A nanobody against a TonB family protein from Spongiibacter pelagi

The starting design is a 122-residue nanobody whose three binding loops, CDR1 to CDR3, gather around a helical stretch of its target, a TonB family protein from Spongiibacter pelagi. None of the binders described here has been made or assayed, and both the structures and the effects on binding are computed.

Target sequence: MAESKCPHDQGIYCPDIEAPRVTELKEGTVQIKYTVLPSGSVSDIEVLESTGDPRWVQAVTGTVHLWKYKKSQKEYKQEFKFSAVLGP

Starting design: QVQLAESGGGLVQAGGSLRLSCAASGRTSSLVSLGWFRQAPGKERDFVAGINLYLDKTYYADSVKGRFTITRDNYKNTLYLQMDSLKPEDTAVYYCKGLTFDEETEEASDVWGQGTLVTVSS

Residues are numbered sequentially along each chain, without an antibody numbering scheme. CDR1 faces Gln58, Gly62 and His65 of the target's helix. CDR2 covers one flank of the helix and the neighboring target loop bearing Tyr13, Pro15, Glu18 and Pro20, while CDR3 covers the other flank and reaches the target's Val42 to Ile45. Framework residues add contacts near the target's Lys68 and Lys71. Each new design is made from the best design so far and compared with it.

The first design combines V32I, Y54V and L99W, which in this model appear to leave the binder far worse at binding the target. Originally the binder's Val32 meets the target's Gln58, its Tyr54 lies against Pro20, Arg55 and Gln58, and its Leu99 against Ile45, Thr61 and His65. The variant cannot be placed reliably on the target, so no single mutation can be blamed, and all are dropped.

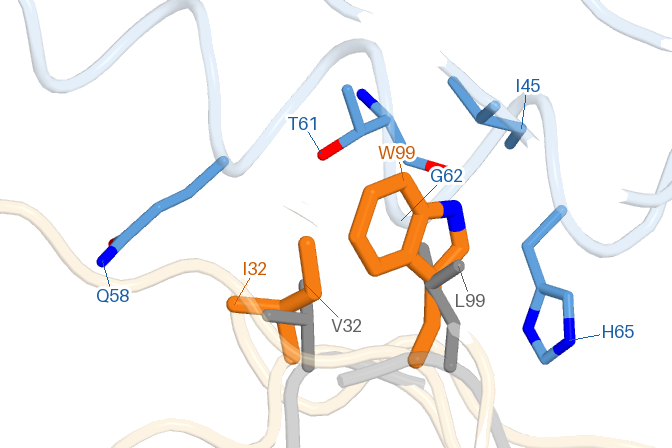
L99W and V32I near the target's Ile45, Gln58, Thr61 and His65, with old side chains in gray, new ones in orange and target residues in blue. Here and below, any dashes link polar atoms that lie close in one sampled model; some don't hold up in repeat predictions, and the text doesn't count them.

The Y54F variant is predicted to bind more strongly. This CDR2 mutation removes only a hydroxyl group, and the ring still rests against the target's Pro20, Arg55 and Gln58. The unchanged contacts do not explain the gain, though a proline and the carbon stems of polar side chains may suit a wholly nonpolar ring. Y54F is carried forward.

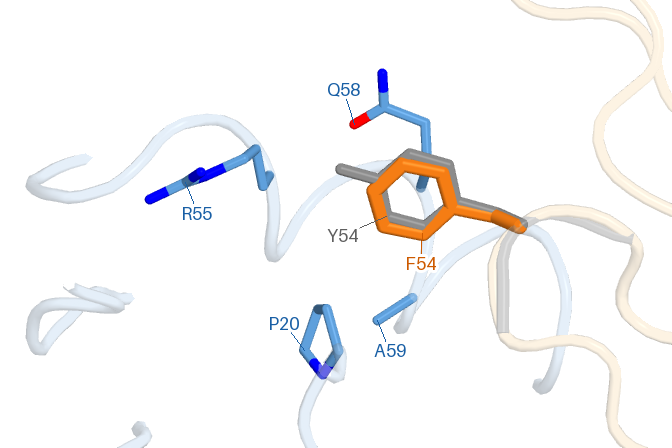
Y54F beside the target's Pro20, Arg55, Gln58 and Ala59.

Variant N52L is computed to be strongly affinity-lowering. The binder's Asn52, in CDR2, sits against the target's Gly62 and hydrogen-bonds to Thr63 and the backbone of Ala59. Leucine is similar in size but cannot form those bonds, which may be why no dependable complex emerges. Asparagine stays.

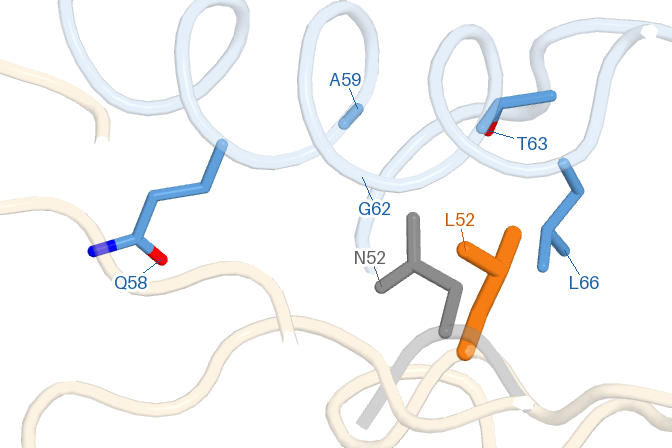
N52L with the target's Ala59, Gly62 and Thr63.

In this model, S33R with F101G appears to weaken binding greatly. The binder's Ser33 had hydrogen-bonded to the target's His65 and Gly62 backbone, and its Phe101 had covered Val47, Val57 and Gln58. The variant's position is uncertain. Arginine may be too long for a site so near the helix, and glycine gives up a nonpolar surface; neither is kept.

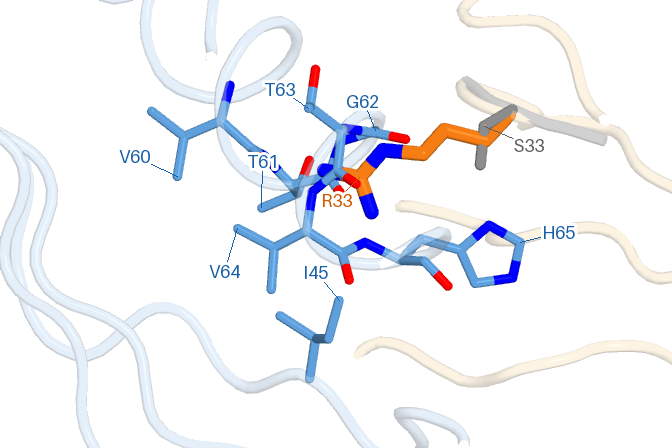
S33R, laid onto the earlier design's pose, near the target's Thr61, Gly62 and His65.

The S33G, K57T and A108L variant is expected to bind more strongly. The binder's Gly33 loses the serine's hydrogen bonds and only grazes the target's Gly62 and His65. In CDR2, Thr57 replaces a salt bridge to the target's Glu18 with a hydrogen bond. In CDR3, Leu108 reaches the target's Thr61 as well as Ile45. The binder's Phe54 also gains the target's Ala59, while its Lys97 slips off His65. Added nonpolar contact may outweigh the lost polar bonds, but the credit cannot be divided, and all three mutations are retained.

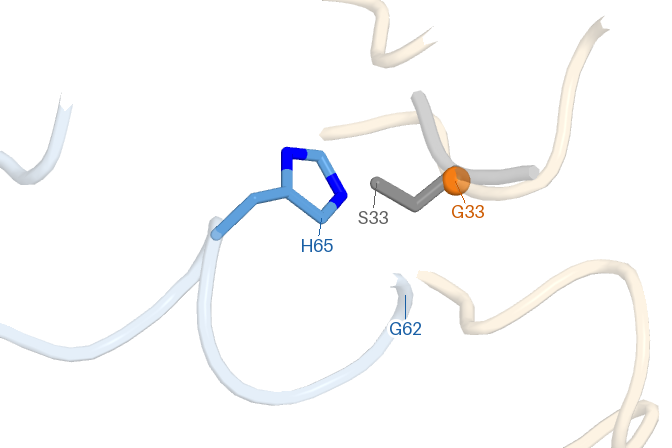
S33G opposite the target's Gly62 and His65.

Variant G33A, F54Q and T57A is predicted to have much lower affinity. The binder's Ala33 now touches the target's Gly62, but Gln54 keeps only the target's Gln58, giving up Pro20, Arg55 and Ala59. The binder's Ala57 cannot hydrogen-bond to the target's Glu18, and its Phe101 loses Val57. The missing ring is a plausible cause, though not an isolated one. The design is set aside.

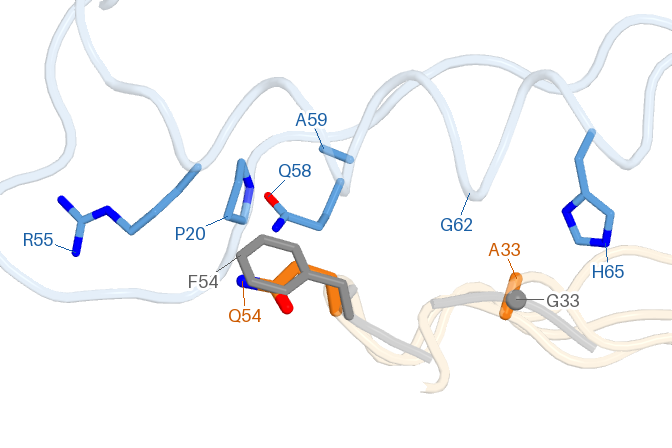
F54Q and G33A with the target's Pro20, Arg55, Gln58, Ala59 and Gly62.

Together, L34M, F54Y and L108A appear in this model to leave the binder worse at binding. Methionine at CDR1 position 34 stays as marginal to the target's His65 and Leu66 as leucine was. The binder's Tyr54 loses the target's Ala59, and Ala108 leaves Thr61 and scarcely reaches Ile45. The two reversions thus shrink nonpolar contact, a likely reason for the decline, and the combination is dropped.

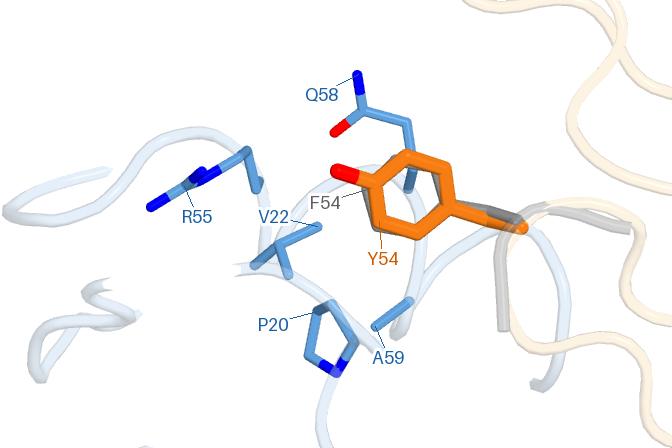
F54Y among the target's Pro20, Val22, Arg55, Gln58 and Ala59.

The L34M and Y59E variant is predicted to bind more strongly. The binder's Met34 again contributes little direct contact. In CDR2, Tyr59 had touched the target's Pro15 and Leu66 and hydrogen-bonded to Thr63. Glu59 keeps the first two and trades Thr63 for contact and a hydrogen bond with the target's Tyr13, whose hydroxyl is a natural partner for a carboxylate. Although the binder's Asp46 loses its salt bridge to the target's Lys68, the pair becomes part of the best design so far.

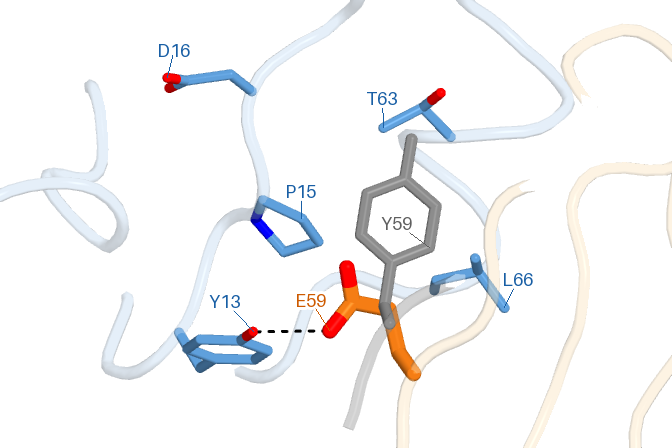
Y59E with the target's Tyr13, Pro15, Thr63 and Leu66.

Variant F54Y with E59Y is computed to be affinity-lowering. The binder's Tyr54 again loses the target's Ala59, and Tyr59 exchanges the bond to Tyr13 for one to the target's Asp16 backbone. Framework contacts return, including the salt bridge to the target's Lys68, but apparently do not compensate. Phenylalanine and glutamate remain.

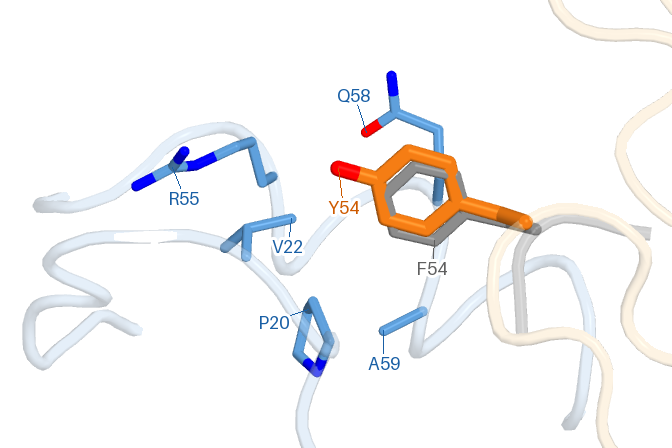
F54Y near the target's Pro20, Arg55, Gln58 and Ala59.

In this model, F54W appears to make binding far weaker. Tryptophan touches the same target residues, Pro20, Arg55, Gln58 and Ala59, and the binder's Asn52 even gains a hydrogen bond to the target's Gly62 backbone. These contacts do not account for the loss; perhaps the larger ring fits only with strain. It is not adopted.

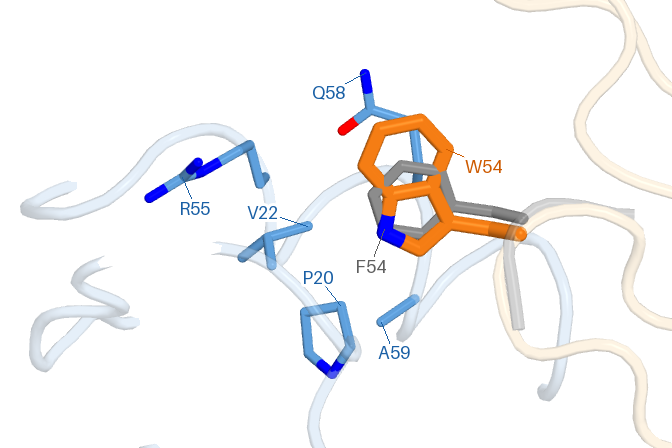
F54W beside the target's Pro20, Val22, Arg55, Gln58 and Ala59.

The F54Y and F101Y variant is expected to bind about as strongly as the best design so far. Here the binder's Tyr54 keeps the target's Ala59 but loses Arg55, while Tyr101 meets Val57 and Gln58 as phenylalanine did. Any cost of the hydroxyl at position 54 thus seems to depend on context, or to be offset by the second mutation. Neither is carried forward.

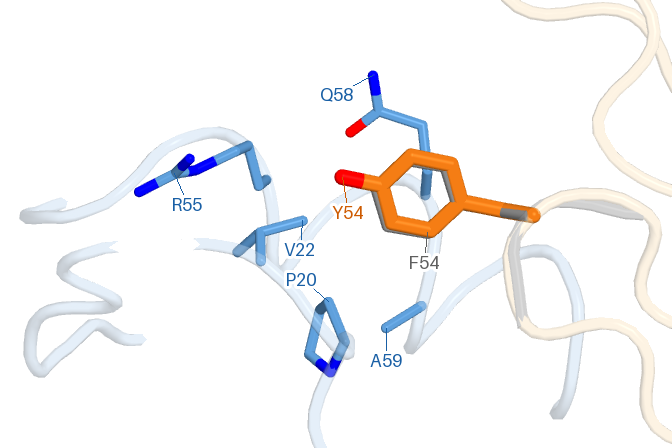
F54Y with the target's Pro20, Arg55, Gln58 and Ala59.

Variant L99Y is predicted to lower affinity sharply. The binder's Leu99, in CDR3, nestles against the target's Thr61 and His65, whereas the tyrosine variant finds no convincing placement. A long, rigid ring probably does not fit this part of the helix, and leucine is retained.

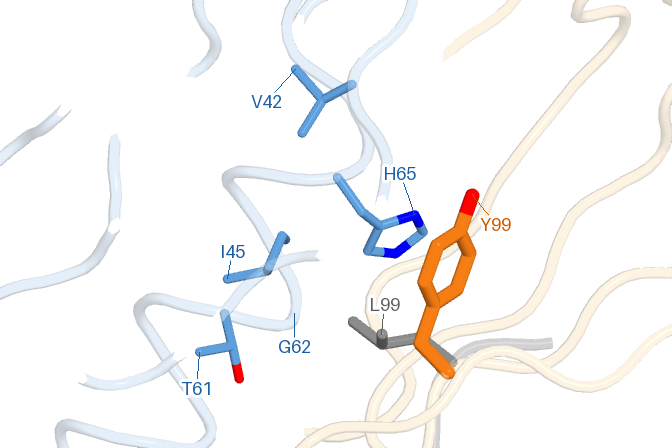
L99Y near the target's Val42, Ile45, Thr61 and His65.

In this model, I51G, L99F and F101Y appear to leave the binder far worse at binding. Binder position 51 remains peripheral, and Tyr101 keeps the target's Val57 and Gln58. Phe99 adds contact with the target's Ile45 and Gly62, but the binder's Lys97 and Asp110 lose their hydrogen bonds to the target backbone at Val42 and Asp44. The ring may wedge CDR3 away, although glycine could also loosen CDR2. The design is discarded.

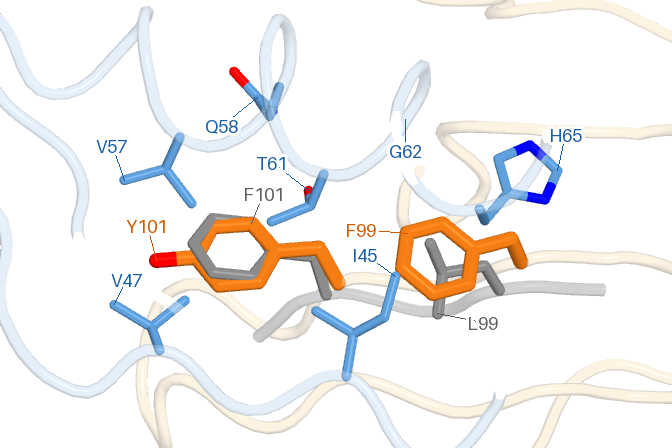
L99F and F101Y with the target's Ile45, Val57, Gln58, Thr61 and His65.

The G33K, I51Q and F101D variant is predicted to bind far less strongly. The binder's Gly33 and Ile51 had only brushed the target's helix, and its Phe101 had covered Val57 and Gln58. With no trustworthy structure, the cause stays open: lysine may crowd the helix, and aspartate brings charge to a partly nonpolar patch. None is kept.

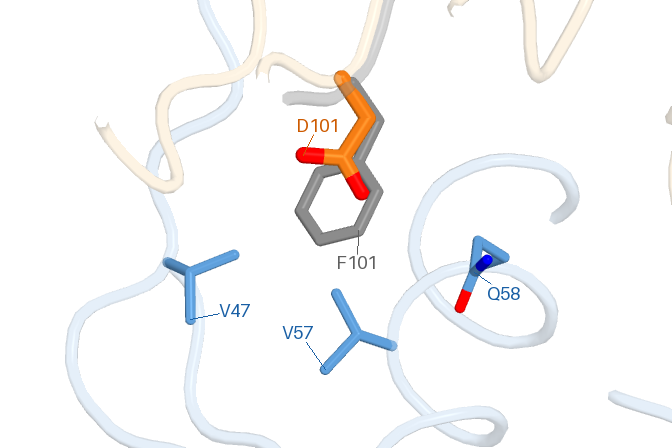
F101D, laid onto the earlier design's pose, near the target's Val47, Val57 and Gln58.

Variant G50F with I51T is computed to be strongly affinity-lowering. The binder's Gly50 and Ile51, both in CDR2, had made only glancing contact around the target's Leu66, yet the variant has no well-defined position on the target. Sparse contact need not mean spare room, and either mutation might disturb the nanobody itself. Both are dropped.

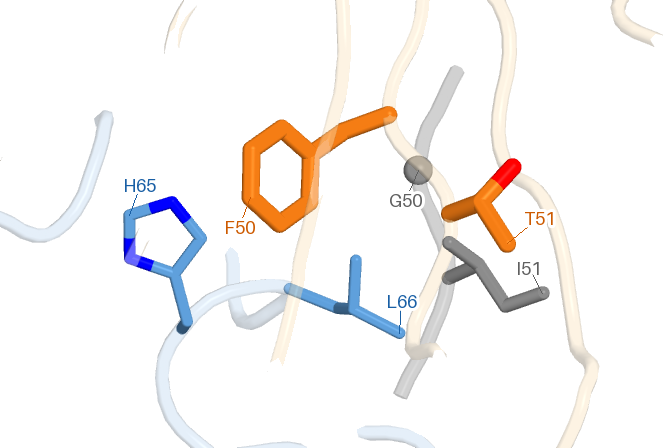
G50F and I51T beside the target's His65 and Leu66.

In this model, G33S with E103S appears to weaken binding. The binder's Ser33 regains contact with the target's Gly62 and a hydrogen bond to His65, which the binder's Lys97 now also engages. In CDR3, Ser103 loses the glutamate's bond to the target's Gln58 and finds no lasting partner. The extra bonds to His65 evidently bring no net gain, and the pair is left behind.

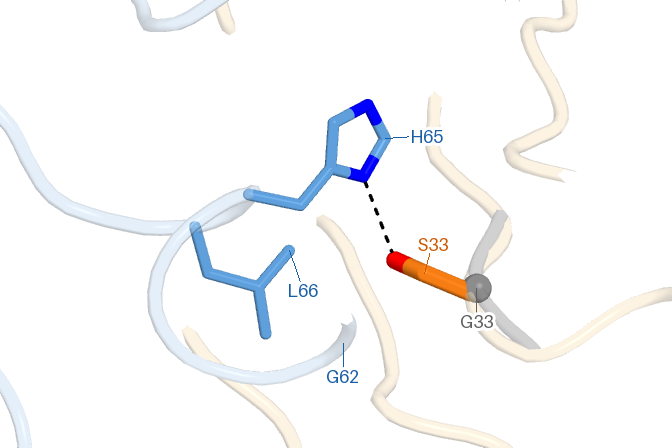
G33S facing the target's Gly62, His65 and Leu66.

The M34L, F54Q and F101T variant is expected to bind much less strongly. Besides reverting the marginal Met34, it removes the binder's rings over the target's Pro20 and Ala59 on one flank and Val57 on the other. No reliable complex results, plausibly because polar side chains replace nonpolar cover on both sides of the helix. The best design so far stands.

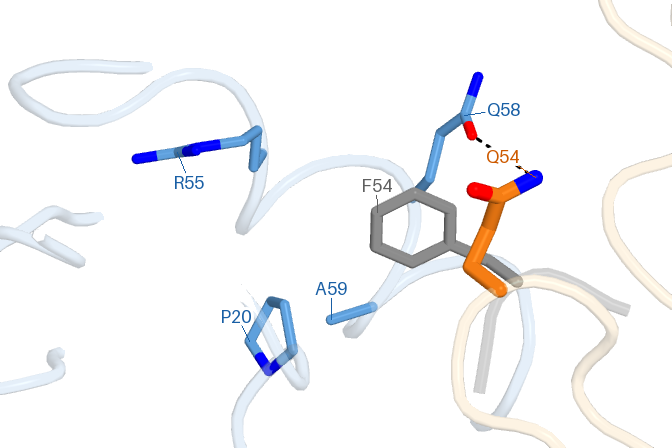
F54Q near the target's Pro20, Arg55, Gln58 and Ala59.

Variant F101L with E103L is predicted to be affinity-enhancing. The binder's Leu101 preserves contact with the target's Val57 and Gln58, so a ring seems unnecessary there. Leu103 lies against Gln58 where glutamate had hydrogen-bonded to it, and the binder's Glu106 gains a bond to the target's Ser50. The two leucines may form a better-fitting nonpolar surface, and both are kept.

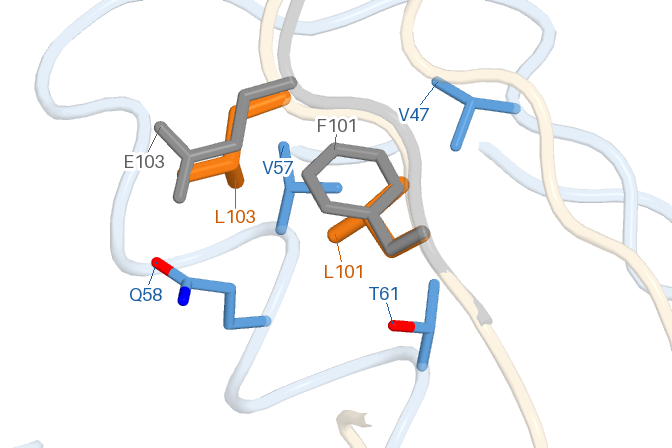
F101L and E103L with the target's Val47, Val57, Gln58 and Thr61.

This last design is the best overall. It carries S33G, L34M, Y54F, K57T, Y59E, F101L, E103L and A108L, has a confidently modelled interface, and is predicted to bind far better than the starting design.

Final design: QVQLAESGGGLVQAGGSLRLSCAASGRTSSLVGMGWFRQAPGKERDFVAGINLFLDTTEYADSVKGRFTITRDNYKNTLYLQMDSLKPEDTAVYYCKGLTLDLETEELSDVWGQGTLVTVSS

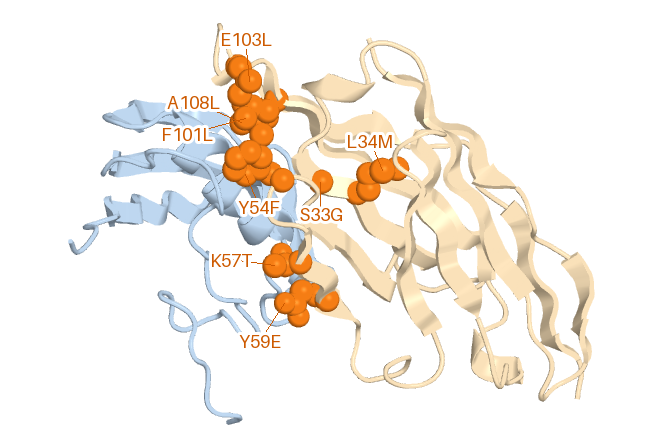
The final complex, with the target in pale blue, the binder in pale orange and side chains that differ from the start as orange spheres.

The predictions favor a binder that grips both flanks of the target's helix with nonpolar side chains of moderate size. The clearest preferences, from single mutations, are for Phe54 over the target's Pro20 and Ala59, Asn52 bonded to the target's Thr63 and Ala59 backbone, and Leu99 against the target's His65. Combined mutations point, less firmly, to leucines at binder positions 101, 103 and 108 along the target's Val57, Gln58, Thr61 and Ile45, to glutamate at 59 facing the target's Tyr13, and to glycine at 33 and 50. The predictions disfavor tryptophan at binder position 54, rings at 99, a nonpolar replacement for Asn52, and designs that put long side chains at 33, glutamine at 54, or glycine or a small polar residue at 101. Fit appears to matter more to this target than added bulk or extra contacts.